The starting design is a 91-residue minibinder that lays its first and fourth helices, with their neighbouring loops, against molybdopterin guanine dinucleotide biosynthesis protein MoaE from Euryarchaeota. All structures and binding effects described here are predicted by computation; none is measured in a laboratory.

Target sequence: MIGDLASENVVLRDPTVDEVIAALPRFEDHYTIEGLVRELKRECGVSRAGAILTFNGIVREWTGTERTDHMDFDDTVDALVESLRREMEAVPGIIGARFYHRKGRLYAGEDITYIALLAEHREEAFAAAIRAIDRLKRELHDVEK

Starting binder sequence: DEKKKKEIQFILPDMKMYAEILRAVYPEFKEEFEELIELLDKLQKGDYKAIEEFERKFNRLSEKSAGVSSYYEMLMNRIGIRLRVLKELLQ

Computed backbone of the complex, before any changes:
């Protein structure tokens, strides 16, 4: 049978942010790691860069025998995430930082966070990311109340 | 039961939103996403038998562009994860 699945070679490009917003105004959950890296390179320039570091946090379903089938995040994460983004950018050798945290109900295996760092050298990139991730984890446990 | 019904009603609007974005951004698959959206509407009305056709059409569409657009794959993955959860709830 000639089916569209068997015979099609479809190449899909990534949309611009404007195209996504036009499709659904106010949709904020449109970021990708690749898009954040592209944004960093465009906005900060790469002439002094020797490293790009990305981190993708995901919902861990199993910790030993304990199952997590989802996590819930509200908009209180935004202030913490922006504070951590600024702290990473303030580290000498970090040229630019992007830090996005998803909101709403996120199910096991889903992306939670994207960090992208453009740095002169790898050492400051790893150090900045580790500190920010550790603090994010501690403060998320303490923001409930 | 009532708890499962509440969870189903929580998950379906997200799946529909992602499919609507994909329909608008990727006109190459407009008709396919329209079909998926119609099946999601049936699921929202409680016609849960629609899940078998939804899964079949979703999987077929998912195969067409794996690995060629990070944005397409991101939203398709969000739908796929929710489909997995929905299937668990409907068993």
């Amino acid at each position: 049978m000639i089916g569209d699945l068997a015979s099609e070679n479809v190449v899909l490009r990534d949309p611009t942010v404007d195209e996504v917003i036009a499709a659904l105004p106010r949709f904020e959950d449109h970021y990708t790691i690749e898009g954040l890296v592209r944004e960093l390179k465009r906005e900060c320039g790469v002439s002094r860069a020797g490293a790009i570091l990305t981190f993708n946090g995901i919902v861990r379903e199993w910790t030993g025998t304990e199952r997590t089938d989802h996590m819930d995040f509200d908009d209180t994460v935004d202030a913490l995430v922006e504070s951590l983004r600024r702290e990473m950018e303030a580290v000498p050798g970090i040229i630019g930082a992007r830090f996005y945290h998803r909101k709403g109900r996120l199910y096991a295996g889903e992306d939670i966070t994207y960090i992208a760092l453009l740095a002169e050298h790898r050492e400051e990139a790893f150090a900045a990311a580790i500190r920010a991730i550790d603090r994010l984890k501690r403060e998320l446990h303490d923001v409930e109340k | 039961d009532e708890k499962k019904k509440k969870e189903i009603q929580f998950i379906l609007p997200d799946m529909k939103m992602y499919a609507e974005i994909l329909r608008a951004v990727y006109p190459e698959f407009k008709e396919e996403f329209e079909e998926l959206i119609e099946l999601l509407d049936k699921l929202q009305k409680g016609d849960y038998k629609a899940i078998e056709e939804f899964e079949r059409k979703f999987n077929r569409l998912s195969e067409k562009s794996a690995g060629v657009s990070s944005y397409y794959e991101m939203l398709m993955n969000r739908i796929g994860i929710r489909l997995r959860v929905l299937k668990e709830l409907l068993q």

On binder helix 1, M17, Y18, I21, A24 and V25 cover a nonpolar patch formed by target P15, A23, L24 and F27. Binder S69, S70 and Y71, at the entrance to helix 4, hydrogen-bond to target D14. Further along that helix, R78, R82 and E88 form salt bridges with target D29, E110 and R67, respectively. Each step makes one or more swaps in the current lead, the best binder so far, and is judged against it.

## Step 1: F29W/R78K/E88I

Put simply, F29W/R78K/E88I is predicted to leave the binder sticking about as tightly as before. Binder W29 loses the phenylalanine's contact with target V10 and L12, and I88 gives up the salt bridge to target R67. Binder K78 stays paired with target D29 and also reaches target E110. The losses may be cheap or may be offset by that gain. The starting design remains the current lead.

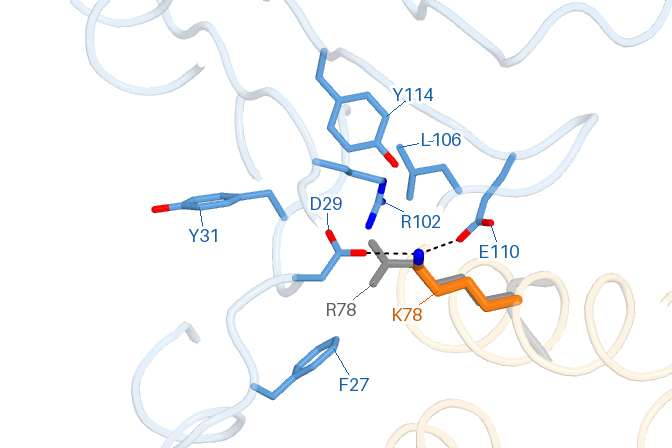
R78K near target D29, R102 and E110, with the old side chain in gray, the new one in orange and target residues in blue. Here and below, any dashes link polar atoms that lie close in one sampled model; a bond that most other predictions lack is treated as absent in the text.

## Step 2: V85Y

By the model's reckoning, the V85Y variant is about as good a binder as the current lead. The tyrosine, on helix 4, keeps valine's contact with target Y107 and adds a hydrogen bond to target E61. Neighbouring binder R84 trades its bond to the backbone of target A108 for a salt bridge with target E61, but approaches the positive target R67. These changes may cancel, and the swap is not kept.

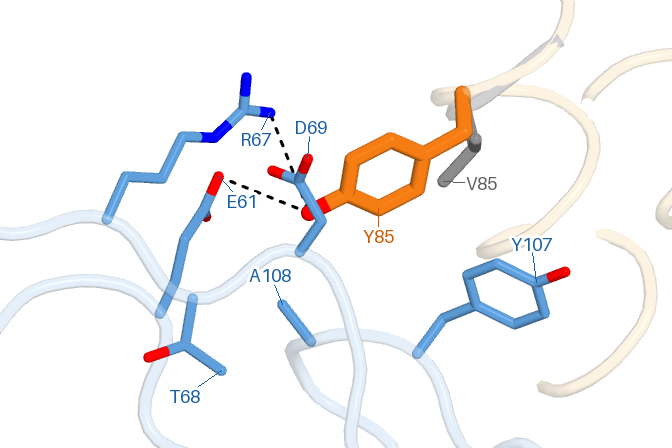
V85Y with target E61, R67, Y107 and A108.

## Step 3: V25L

With V25L, predicted binding improves greatly over the current lead. Valine, at the end of helix 1, touches only target P15, whereas leucine also reaches target V20 and A23. Binder I21 settles against those same additions, although binder Y26 and F29 lose contact with target L12. The longer side chain probably fills the nonpolar patch more completely, shielding more of it from water. This variant becomes the current lead.

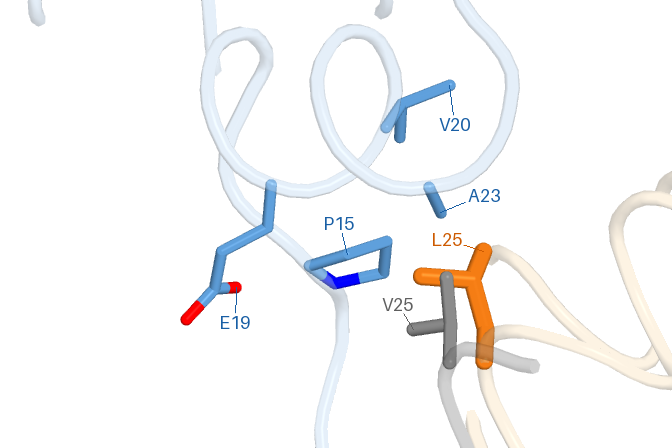
V25L with target P15, E19, V20 and A23.

## Step 4: I21V

When I21V is introduced into the current lead, computed binding is essentially unchanged. Isoleucine on helix 1 spans target V20, A23, L24 and F27, while valine, one carbon smaller, retains only target L24. The contacts do not explain why this costs so little, though a smaller branched hydrocarbon may give enough cover here. The binder keeps I21.

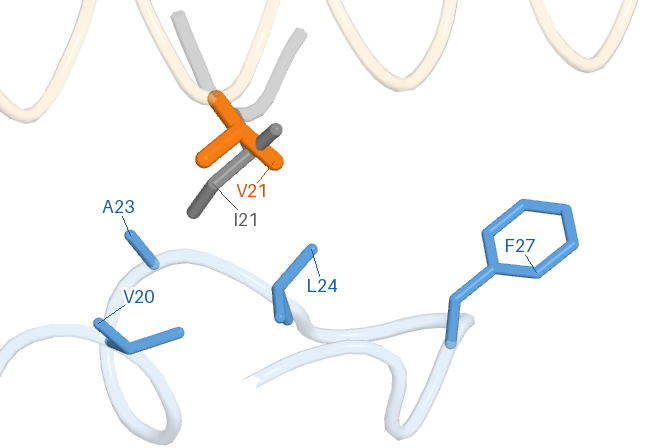
I21V with target V20, A23, L24 and F27.

## Step 5: A24G

Carrying A24G, the binder is expected to attach far less firmly. Alanine's methyl group rests against target A23, and glycine has nothing to put in its place. The binder shifts on the target, I21 parting from target V20 and A23, and L25 from target V20. The methyl may seat this end of helix 1, and glycine's flexibility may also loosen the helix. The swap is dropped.

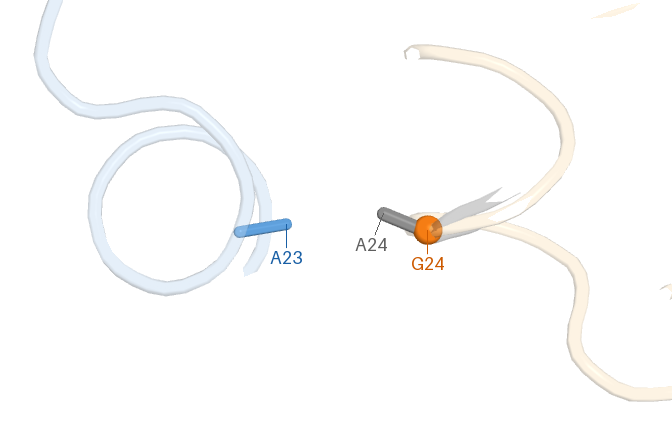
A24G with target A23.

## Step 6: E28Q

In short, E28Q leaves the binder's predicted grip much as it was. The glutamate, in the loop after helix 1, has no steady partner. Glutamine lies against target V10 and hydrogen-bonds to the backbone of target V11, while binder S69 loses its bond to the backbone of target R13. An amide can donate a hydrogen bond where a carboxylate cannot, but the exchange brings no clear gain and is not adopted.

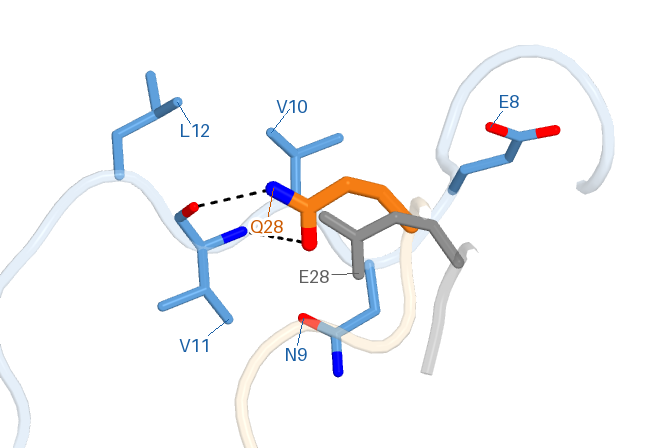
E28Q with target V10, V11 and L12.

## Step 7: E28Q/I51V/N77R

As modelled, the E28Q/I51V/N77R variant is a stronger binder than the current lead. Binder Q28 again meets target V10 and the backbone of V11. On helix 4, R77 hydrogen-bonds to the backbone of target G109, where the shorter asparagine had no steady contact. Position 51, on binder helix 3, has no lasting target partner in either form.

Since E28Q alone is neutral, arginine's reach is a plausible contributor, but an internal effect of I51V or cooperation among the swaps cannot be excluded. All three are carried forward.

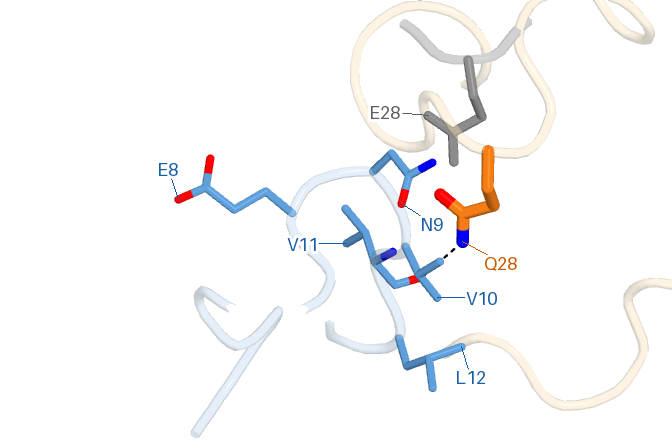
E28Q, one of this step's swaps, with target N9, V10 and V11.

## Step 8: V68T

With V68T, predicted binding holds steady against the current lead. Valine, in the loop before helix 4, leans on target L12. Threonine, similar in shape but more polar, only grazes target V11, L12 and R13. Elsewhere binder E20 gains a salt bridge to target R26, and binder A24 loses touch with target A23. The valine contact appears dispensable, but the swap offers no advantage and is set aside.

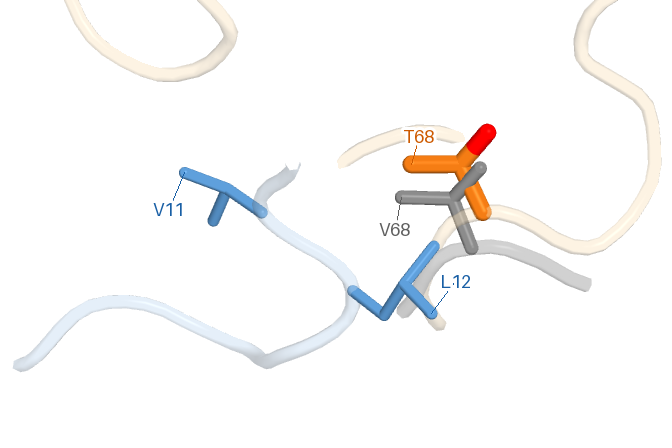
V68T with target V11 and L12.

## Step 9: R60K

When R60K enters the current lead, modelled binding stays about the same. Neither side chain at this helix 3 position steadily engages the target, and the positive charge is preserved, which probably accounts for the indifference. Binder R82 picks up a hydrogen bond to the backbone of target R105 without evident benefit. The binder keeps R60.

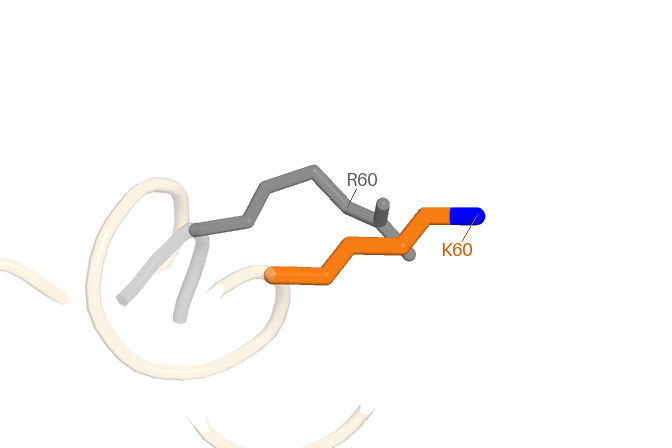
R60K, with no target residue near enough to be drawn.

## Step 10: S70L/Y71K/R82Y

Carrying S70L/Y71K/R82Y, the binder is predicted to attach far less firmly. In the current lead, the backbones of S70 and Y71 bond to target D14, the Y71 ring nestles among target P15, V20 and H30, and binder R82 pairs with target E110.

The variant cannot be placed reliably on the target, so its contacts are unknown. Putting a charge in the ring's largely nonpolar site and removing a salt bridge could both hurt, but no swap can be singled out. All are discarded.

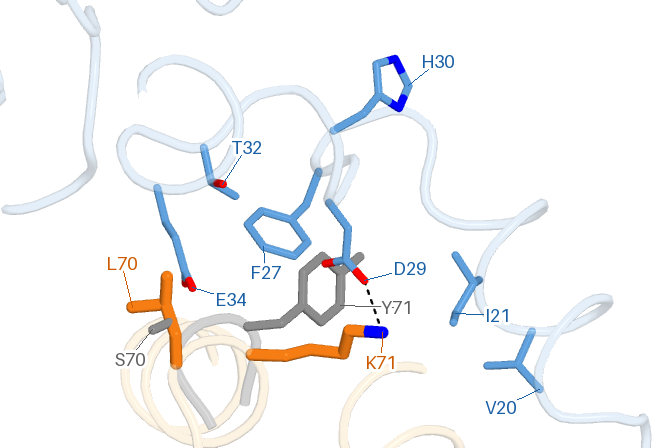
Y71K and S70L with target V20, H30, T32 and E34.

## Step 11: E7A/I21G/S70R

Put simply, E7A/I21G/S70R makes the binder stick less tightly in the prediction. On helix 1, A7 loses glutamate's salt bridge to target R105 and hydrogen bond to target Y107. Binder G21 merely brushes target L24, where isoleucine covered both L24 and F27. Binder R70 preserves the backbone bond to target D14 and adds a salt bridge to target E34. The helix 1 losses plausibly outweigh that addition, and the set is not kept.

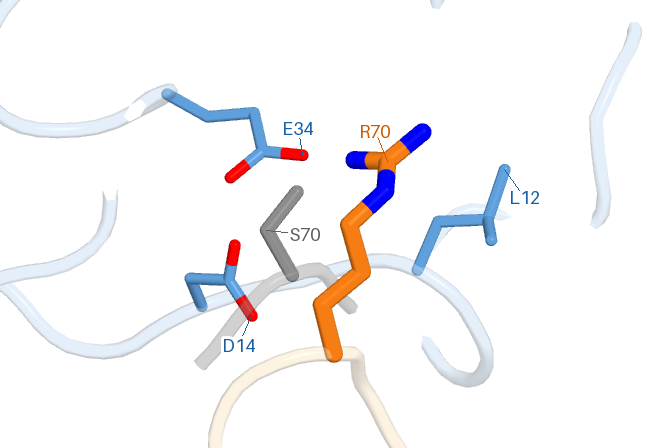
S70R with target L12, D14 and E34.

## Step 12: E7Y

By the model's reckoning, the E7Y variant is a weaker binder than the current lead. Glutamate's links to target R105 and Y107 vanish, and tyrosine finds no steady partner. With no other contact changing, the result suggests that a carboxylate, able to pair with arginine and accept a hydrogen bond, suits this site better than a neutral ring. Binder E7 stays.

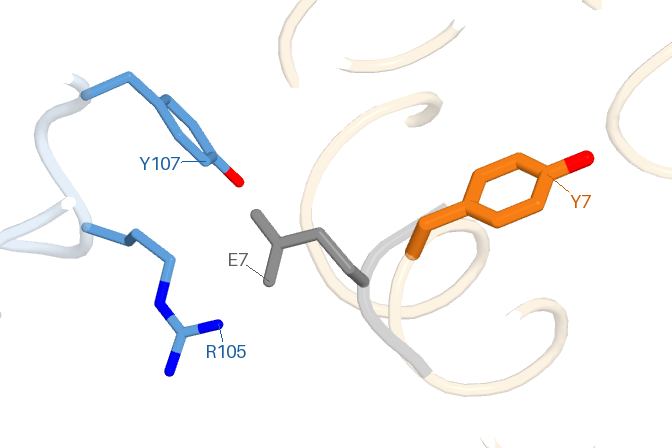
E7Y with target R105 and Y107.

## Step 13: M17E

With M17E, computed binding improves over the current lead. Glutamate on helix 1 lies against target L24 and F27 just as methionine does, so its own contacts do not explain the gain. Elsewhere binder I21 reaches target A23, and binder Y71 gains target T32 and a bond to the backbone of target D29. Binder A24 and R78 lose their respective links to target A23 and that backbone. A subtle reseating may be responsible. This variant becomes the current lead.

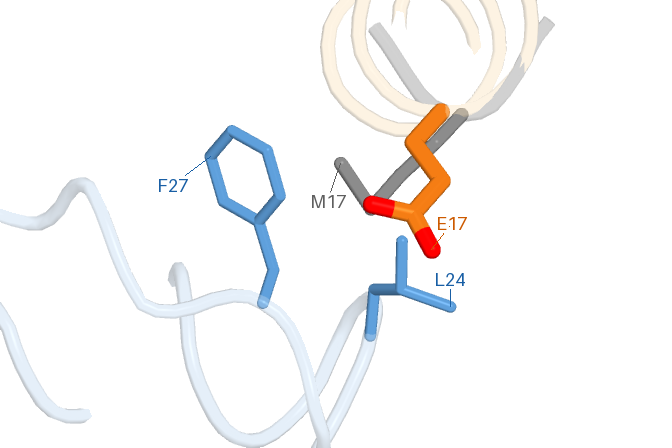
M17E with target L24 and F27.

## Step 14: S69L

When S69L is introduced into the current lead, predicted binding is greatly weakened. Serine, just before helix 4, fits against target R13 and D14 and hydrogen-bonds to the latter. No dependable bound arrangement emerges for the variant. The likely reason is that leucine removes the hydroxyl and crowds a carboxylate with hydrocarbon. Binder S69 is retained.

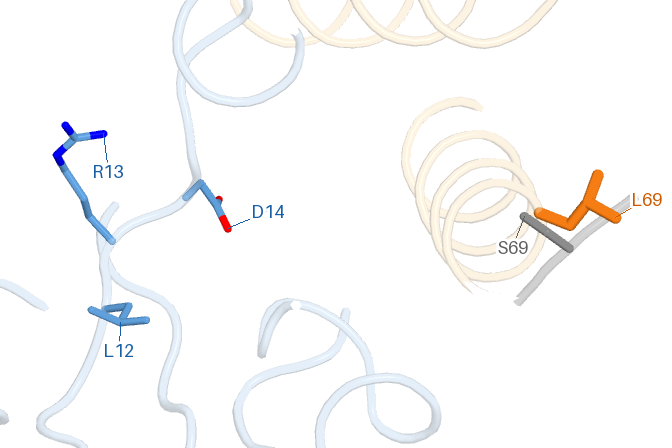
S69L with target L12, R13 and D14.

## Step 15: D14K/S69D/R82P

Carrying D14K/S69D/R82P, the binder is expected to hold on far less firmly. The binder's own D14 scarcely reaches target R105, and its replacement lysine bonds to that residue's backbone. However, binder D69 puts a negative charge beside target D14 in place of serine's hydrogen bond. Binder P82 forfeits arginine's links to target R105 and Y107 and its salt bridge to target E110, and proline may distort helix 4. Either repulsion or helix damage could dominate, and the set is dropped.

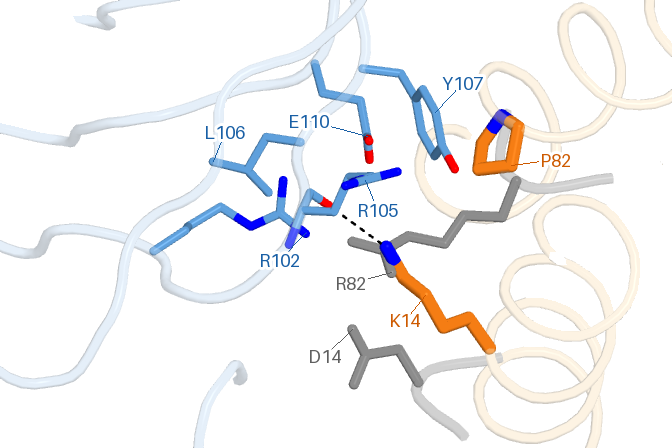
Binder swaps R82P and D14K with target R105, Y107 and E110.

## Step 16: E17M/Q28E/E31K

In plain terms, E17M/Q28E/E31K is predicted to make the binder stick far less tightly. The restored M17 only skims target R26, leaving target L24 and F27, and binder Y18 and I21 also lose target F27. Binder E28 touches target V10 and L12 but lacks glutamine's bond to the backbone of target V11. Position 31, on binder helix 2, has no steady target contact before or after.

Helix 1 seems to sit less snugly, although the two reversals cannot be separated from the charge switch at position 31. The current lead stands.

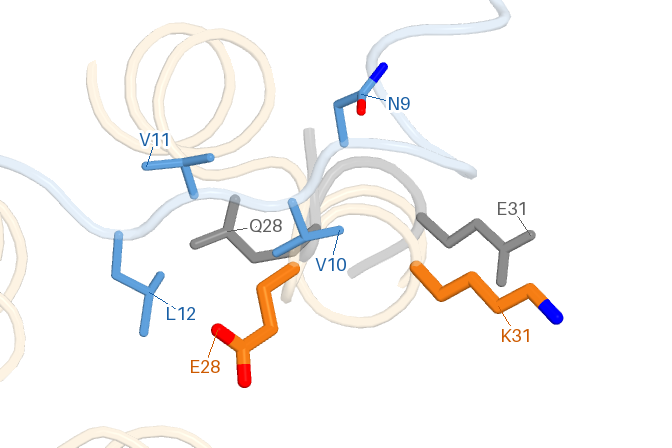
Q28E and E31K with target V10, V11 and L12.

## Step 17: Y26I/S69D/Y71W

The model rates the Y26I/S69D/Y71W variant a far weaker binder than the current lead. Binder I26 touches target L12 but loses tyrosine's bond to the backbone of target R13. Binder D69 again brings like charge to target D14. Binder W71 keeps its backbone bond to target D14 and stays against target P15 and V20, but loses target D29, H30 and T32. The recurrence of S69D in a large loss makes it a suspect, though it is never tested alone. None of these swaps is kept.

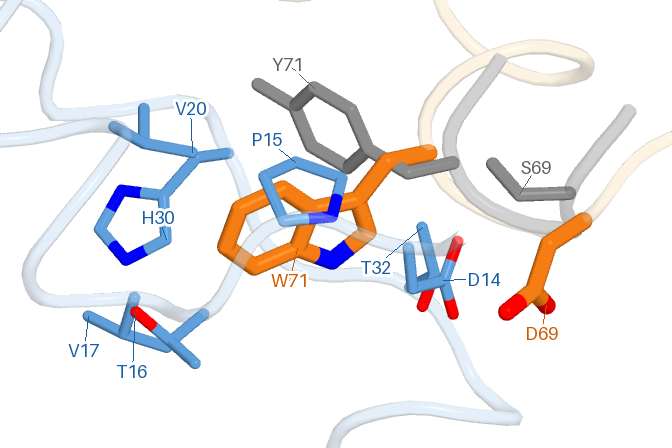
Y71W and S69D with target D14, P15, V20 and H30.

## Step 18: Y26F

With Y26F, modelled binding deteriorates relative to the current lead. Phenylalanine, in the loop after helix 1, keeps the ring against target V11 but has no hydroxyl to bond with the backbone of target R13. Some contacts further off also lapse, including that of binder L75 with target F27. Because the swap removes only the hydroxyl, that hydrogen bond probably helps to position the binder. Y26 stays.

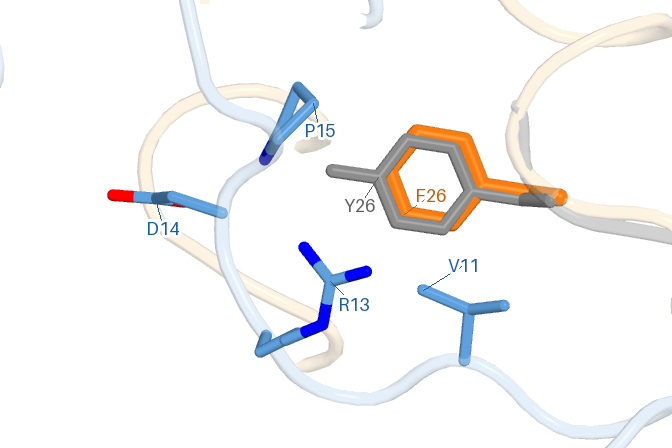
Y26F with target V11, R13, D14 and P15.

## The resulting design

The best design overall is the lead from step 13, which carries M17E/V25L/E28Q/I51V/N77R. It is predicted to bind far better than the starting design, and its interface is modelled with confidence.

Final binder sequence: DEKKKKEIQFILPDMKEYAEILRALYPQFKEEFEELIELLDKLQKGDYKAVEEFERKFNRLSEKSAGVSSYYEMLMRRIGIRLRVLKELLQ

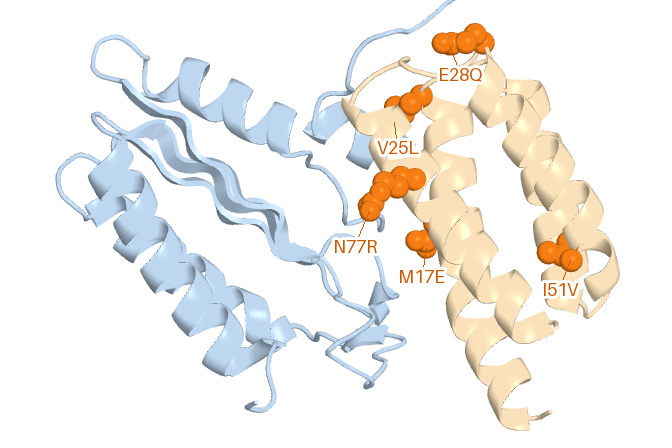
The whole final complex, with the target in pale blue, the binder in pale orange and the side chains that differ from the start as orange spheres.

## What this target wants from a binder

The predictions favor close hydrocarbon cover around target P15, V20 and A23. Leucine at binder position 25 gives the largest gain, and position 24 does far better with alanine than with glycine. Position 21 accepts either isoleucine or valine.

Around target R13 and D14, they favor well-placed hydroxyls, from tyrosine at binder position 26 and serine at 69. The backbones of binder S70 and Y71 complete the hold on target D14, with the Y71 ring bedded alongside. Across the interface, they favor glutamate at binder position 7, facing target R105 and Y107. Binder R78 and R82 pair with target D29 and E110, although these arginines, like Y71, are changed only in combinations. Binder E17 helps for reasons that remain unclear, and Q28, V51 and R77 are supported as a set.

The predictions argue against glycine on the contact face of helix 1, leucine at binder position 69, loss of the hydroxyl at 26 and loss of the acid at 7. With less certainty, they also disfavor aspartate at 69 and proline within helix 4. The swaps tried at binder positions 60, 68 and 85 make little difference, even where a new hydrogen bond appears.